The target is a phage associated protein from Pseudomonadota.

Target sequence: MVEAKIFILYGAANKGKSTTLNTLFNQICWKFSKFLVFFERHGNGLDFVAVFDHEGQRIGFYSSGDNEYEVRRNLYKLYSHNCDFIFGTSRTRGGSCDAVGCYAELLHGDVNIINWCEKFEPTDEDNERAVKELFKSFKNIINEL

Starting minibinder: NYVSVLIETVEVGDKKYFIIVLADKDKGVNSPDNLLDVDVIDITTEKATSFTINLGKPKSDFKDDKELVEYIKEEIKKQ

Backbone model:
């Protein structure tokens, strides 16, 4: 069984993907802030890139993934930080999700390392559901259940 | 784009905060025109709520990181 290395929150624009990734980041910082080694805020809103280093494993985050160029730029940035695991976003179809697939194929030879989490609605309830799912994946990576 | 130039955990009263001090990536870090922002995450509880402080001051206004951190702690008290 192939373990996932890339965790993508996907959905249409304005479904709350960036908000969800920001909430996830804040919750991770509650217990794991000492592992944060890189943070960059993009634009004038919620978009960011972050890298945690836990015992030599690097876990990268990007929140902006509404088009192919954002996804490629963010994946390249996280690759330059030697990330072993990635949490990010994309649209449901088109260039942004294709860029995630290309990255997985080129670097791992396998798109099955991508775990896709759908974002359905821009509601607090759907945000909390997605955060819980992604935070569970993060805790599993660092063996902190 | 803003990049982190200082990351610290601080205590103010009963609360514990994780602060990320941000500077404009396209200006020099020590430029007097590079006014700092601070992302503040209240990590006292699992809610981990957050806010941003626009300091309105460059890093060059501070002698060292310790002075900057103490200034930020005072700004947090105003929230």
């Amino acid at each position: 069984m192939v373990e996932a290395k890339i965790f993508i929150l996907y959905g249409a624009a304005n479904k709350g993907k960036s908000t969800t990734l920001n909430t996830l980041f804040n919750q991770i910082c509650w217990k794991f802030s000492k592992f944060l080694v890189f943070f960059e805020r993009h634009g004038n809103g919620l978009d960011f890139v972050a890298v945690f280093d836990h015992e030599g494993q690097r876990i990268g985050f990007y929140s902006s993934g509404d088009n192919e160029y954002e996804v490629r730029r963010n994946l390249y940035k996280l690759y330059s930080h030697n990330c072993d695991f990635i949490f990010g976003t994309s649209r449901t179809r088109g260039g942004s999700c294709d860029a995630v697939g290309c990255y997985a194929e080129l670097l791992h030879g396998d798109v099955n390392i991508i775990n896709w989490c759908e974002k359905f609605e821009p509601t607090d309830e759907d945000n909390e559901r997605a955060v819980k799912e992604l935070f569970k994946s993060f805790k599993n990576i660092i063996n902190e259940l | 784009n803003y990049v982190s130039v200082l990351i610290e955990t601080v205590e103010v009263g009963d609360k514990k905060y994780f602060i990320i001090v941000l500077a404009d990536k396209d200006k020099g870090v020590n430029s007097p025109d590079n006014l700092l922002d601070v992302d503040v995450i209240d990590i006292t509880t699992e809610k981990a709520t957050s806010f941003t402080i626009n300091l309105g001051k460059p890093k060059s206004d501070f002698k060292d990181d310790k002075e900057l951190v103490e200034y930020i702690k005072e700004e947090i008290k105003k929230q």

All structures and binding outcomes here are computational predictions, not measurements.

The first candidate changes the binder's V to E at position 3, a first-strand residue that only grazes target F38, F39 and E40. Predicted binding is essentially unchanged. E3 rests against F38 but brings its negative charge near E40, effects that may cancel. The starting design stays.

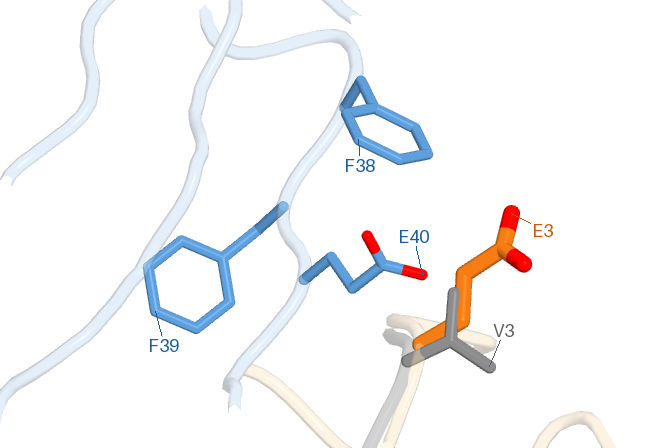
V to E at position 3 beside target F38, F39 and E40, with the old side chain gray, the new one orange and target residues blue. Here and below, any dashes link polar atoms that lie close in one sampled model; the text counts only contacts that most of the models share.

Next comes L to Y at position 22, in the second strand, where leucine lies against target F39. The result is a large predicted loss. Tyrosine meets target R41 instead, and binder S4 loses its backbone pairing with F39, so the ring may pry the paired strands apart.

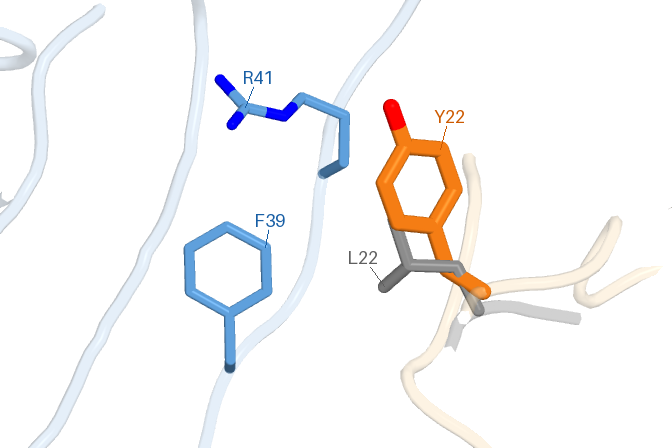
L to Y at position 22, with target F39 and R41.

One candidate combines N to D at position 1, Y to K at position 2 and V to E at position 3. N1 touches target H42 and hydrogen-bonds to the G43 backbone, Y2 pairs backbones with target R41, and V3 makes little contact. A predicted gain follows, making this the best design so far. Those contacts persist, while binder E3, L22 and K25 now touch target F38, R41 and E40, respectively. Since E3 alone was neutral, the benefit probably involves the other changes, though neither is isolated.

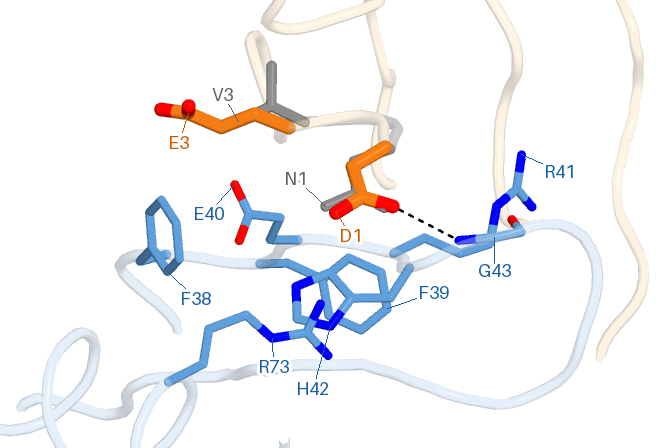
N to D at position 1 and V to E at position 3, with target F38 through G43 and R73.

Binder L22, now touching target F39 and R41, is the site of L to D at position 22. This brings a large predicted loss. Aspartate hardly reaches F39, the pose shifts, and binder D1 and K2 lose their hold on target R41 through G43. A short, charged side chain seems a poor cover for the phenylalanine.

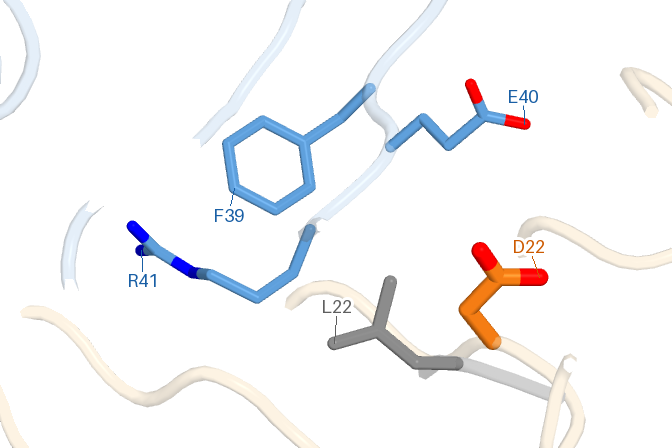
L to D at position 22, with target F39, E40 and R41.

The same leucine, against target F39 and R41, then undergoes L to E at position 22. There is no appreciable predicted gain or loss, and leucine stays. Glutamate still contacts F39, although binder D37 loses a salt bridge to R41. Its extra methylene may supply the reach that aspartate lacks.

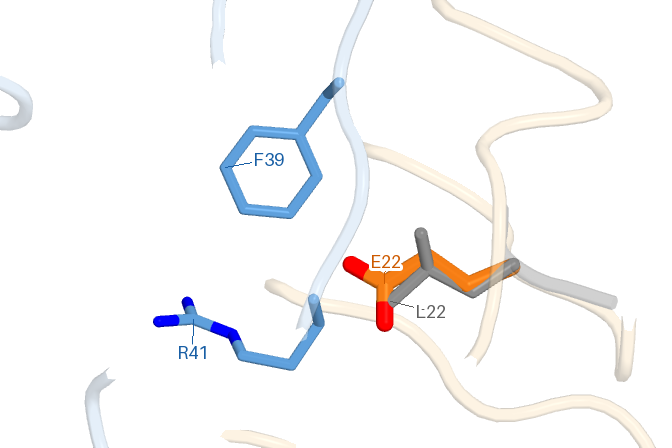
L to E at position 22, with target F39 and R41.

Another candidate makes D to Q at position 1, F to T at position 18 and E to S at position 46. The old residues touch target H42 and G43; C29, S33 and L36; and W30, respectively. The predicted loss is large. No reliable pose emerges, so neither the contacts nor any single change can account for it.

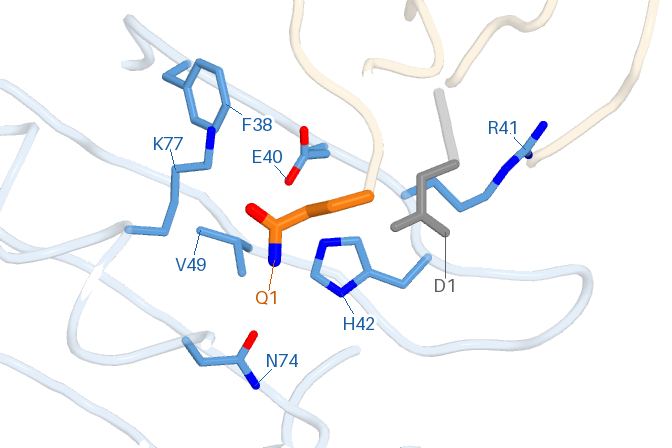
D to Q at position 1, overlaid on the earlier pose, near target F38, E40, R41 and H42.

L to Y at position 22 is tried again, now in the best design so far, where leucine contacts target F39 and R41. It gives a large predicted loss. Tyrosine keeps both contacts, but binder D37 loses its salt bridge to R41. Glutamate lost that bridge without penalty, so the ring's bulk is the likelier problem.

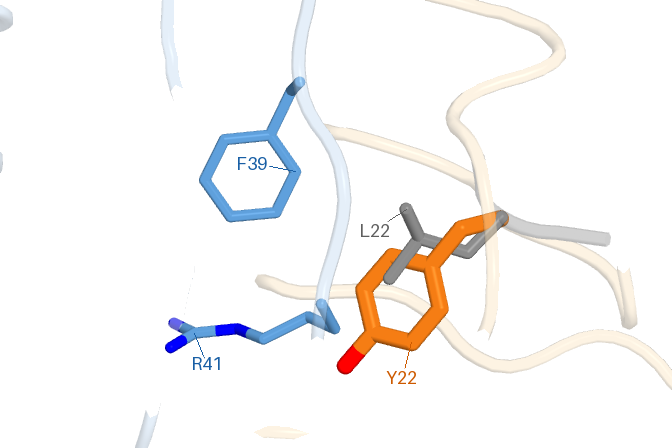
L to Y at position 22, beside target F39 and R41.

Earlier in the second strand, F to V at position 18 replaces a ring lying against target C29, S33 and L36. The candidate earns a predicted gain and becomes the best design so far. Valine touches only S33, while binder E3 gains contact with target E40 and binder K25 loses some. A smaller side chain may let the binder settle better against this helix.

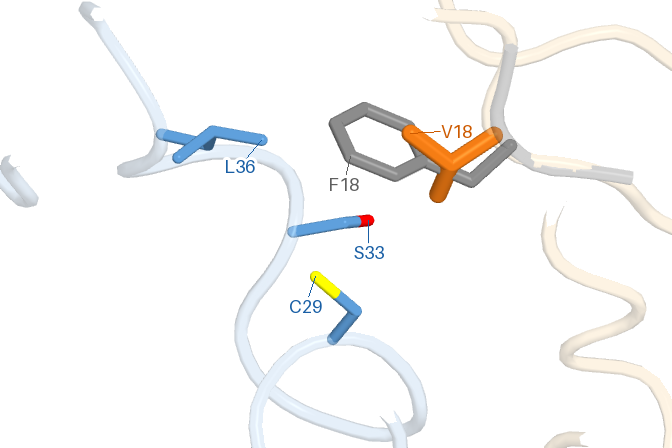
F to V at position 18, with target C29, S33 and L36.

V to I at position 18 adds one carbon to the valine touching target S33. A predicted loss results, so valine stays. Isoleucine also touches S33, and binder T45 gains a backbone hydrogen bond to target W30. These contacts do not explain the loss, though both isoleucine and phenylalanine trailing valine suggests limited room.

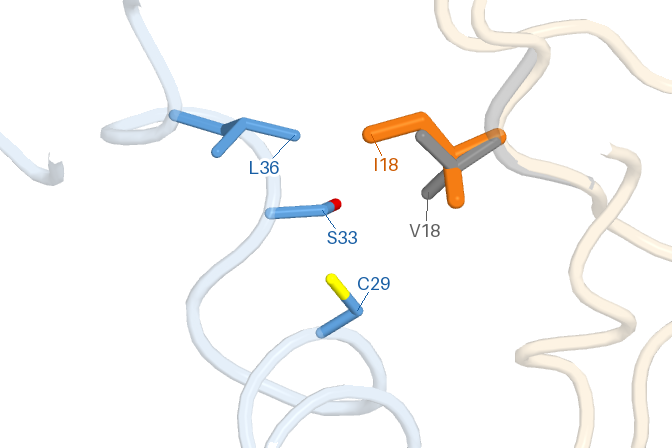
V to I at position 18, with target C29, S33 and L36.

E to D at position 3 shortens the acid that touches target F38 and E40. The prediction is about level, and glutamate remains. Aspartate keeps both contacts. Binder K25 loses its salt bridge to E40 but also escapes the like charge of target K77, perhaps an even trade.

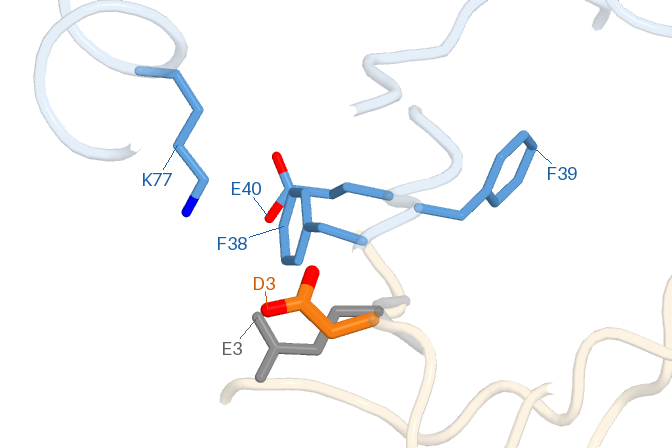
E to D at position 3, with target F38, F39, E40 and K77.

In the third strand, D to Y at position 39 replaces an aspartate that forms a salt bridge with target R41. This yields a predicted gain and a new best design so far. Tyrosine lies against target F25 and F39 and hydrogen-bonds to target N26, while binder A48 picks up target Q27. Covering two aromatic rings while satisfying a polar neighbor is plausibly worth more than the salt bridge.

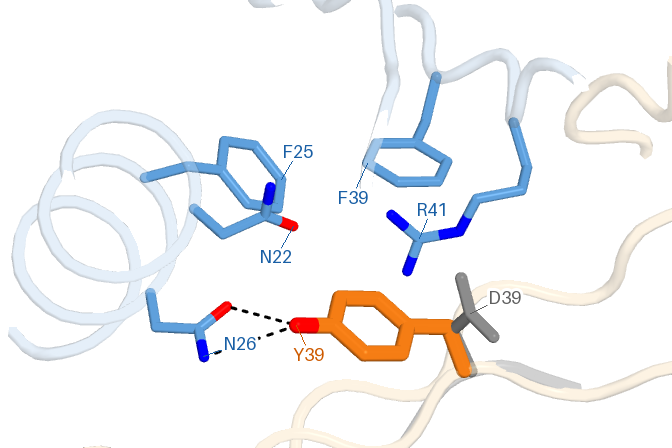
D to Y at position 39, with target N22, F25, N26, F39 and R41.

The next candidate carries E to Q at position 3, I to V at position 41 and E to K at position 46. The old residues contact target F38 and E40; F25, N26 and C29; and W30, respectively. Together they produce a large predicted loss. The binder moves to another surface, with Q3 on target Y69, V41 grazing target Y76, Y79 and L107, and the K46 backbone bonded to Y79. Which change dislodges it is unresolved.

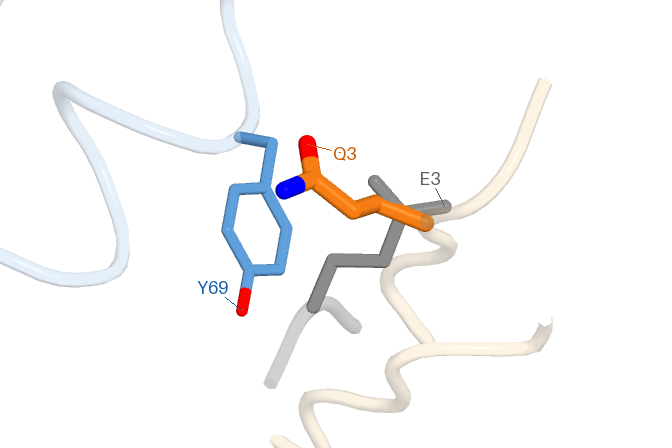
E to Q at position 3 near target Y69, with the old binder overlaid on the new pose.

I to L at position 41 reshapes the third-strand side chain that sits on target F25, N26 and C29. The outcome is a predicted loss. Leucine keeps N26 and C29 but misses F25, and binder A48 loses its backbone hydrogen bond to N26 and its contact with target Q27. Isoleucine's branching near the backbone apparently fits this helix face better.

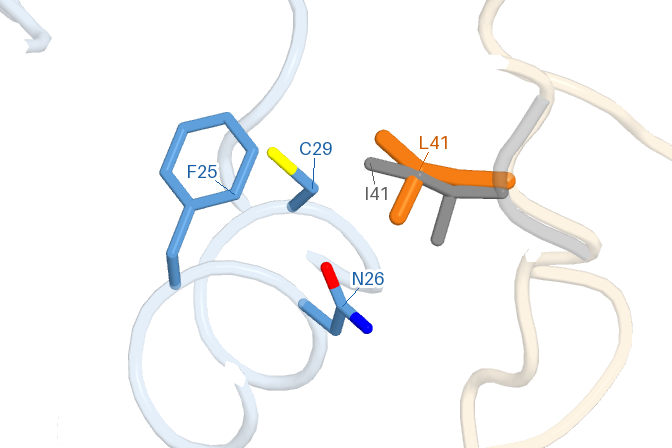
I to L at position 41, with target F25, N26 and C29.

In the first strand, I to L at position 7 alters a residue touching target L36 and V37. Predicted binding holds steady, and isoleucine is kept. Leucine makes the same contacts, suggesting that this nonpolar patch is less particular about shape.

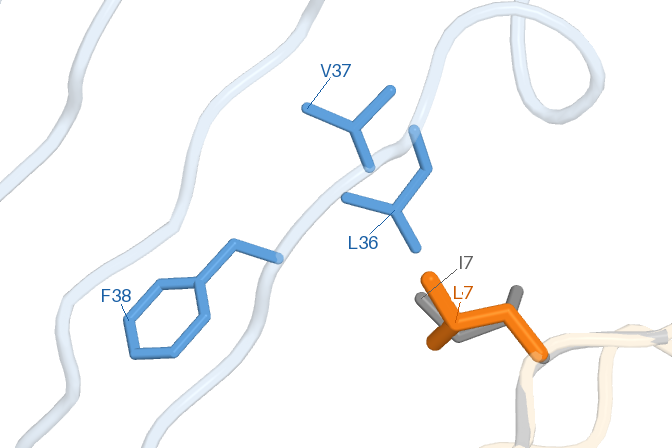
I to L at position 7, with target L36, V37 and F38.

E to D at position 3 returns, now alongside binder Y39, with the glutamate still touching target F38 and E40. Neither a predicted gain nor a loss emerges, so glutamate stays. Aspartate keeps those contacts. Binder D1 gains a salt bridge to target R73 as binder K25 loses its bridge to E40, and the two may offset each other.

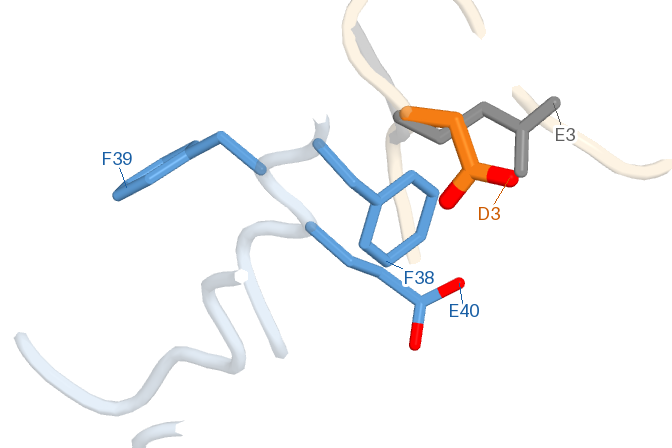
E to D at position 3, beside target F38, F39 and E40.

Another combination is K to R at position 2, I to K at position 20 and L to V at position 22. K2 pairs backbones with target R41, I20 contacts target F25, L36 and F39, and L22 touches F39. A large predicted loss ensues, with no trustworthy pose. Putting lysine into a hydrophobic cluster is a plausible cause, but it is not tested alone.

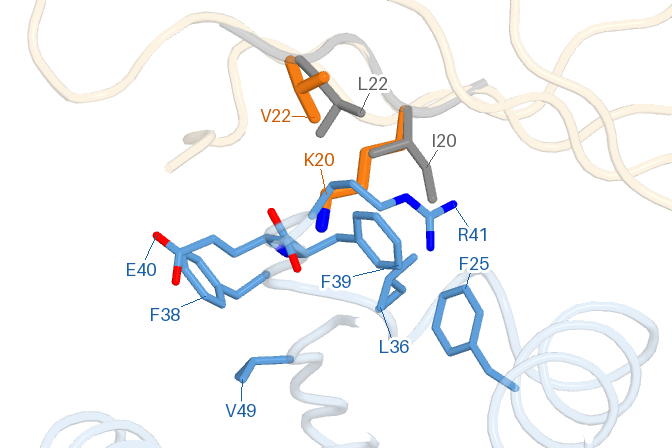
I to K at position 20 and L to V at position 22, overlaid on the earlier pose, near target F25, L36 and F39.

D to Y at position 1 is tried with Y to E at position 39 and E to Y at position 46. D1 sits by target E40, H42 and G43, Y39 contacts target F25, N26 and F39, and E46 touches target W30. The set shows a large predicted loss. Y1 reaches target R73, Y46 spreads over N26, Q27 and W30, and E39 keeps F39 and forms a salt bridge with target R41. However, binder E39 and I20 both lack contact with F25. Uncovering that ring may outweigh the additions, though no change is isolated.

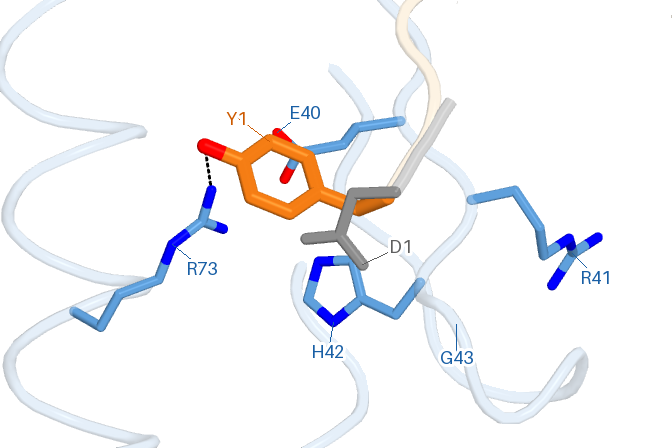
D to Y at position 1, with target E40, R41, H42, G43 and R73.

The best design overall carries D1, K2, E3, V18 and Y39, giving a large predicted gain over the start and a confidently modelled interface.

Final sequence: DKESVLIETVEVGDKKYVIIVLADKDKGVNSPDNLLDVYVIDITTEKATSFTINLGKPKSDFKDDKELVEYIKEEIKKQ

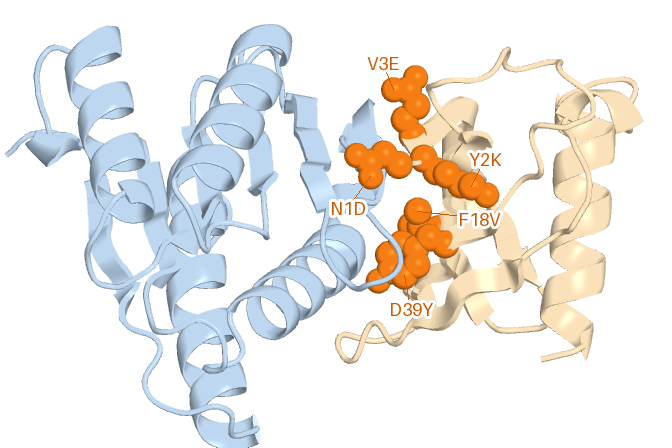
The final complex, with the target pale blue, the binder pale orange and changed side chains as orange spheres.

The predictions favor a binder that pairs its first strand with the target's, through the backbones of binder positions 2 and 4 against target R41 and F39, and covers the hydrophobic surface around target F25, L36 and F39. Binder I20 and L22 supply aliphatic cover, and tyrosine at position 39 adds ring contacts and a hydrogen bond to target N26. Along the target helix, the preferred residues are isoleucine at binder position 41 and a compact valine at 18, while binder I43, E46, A48 and S50 maintain contacts from N26 to W30.

Binder position 3 tolerates V, E or D, position 7 takes I or L, and position 22 also accepts E. The predictions disfavor Y or D at 22, the larger F or I at 18, and L at 41. Individual salt bridges appear expendable, whereas changes that uncover target F25 or disturb the strand pairing are best avoided.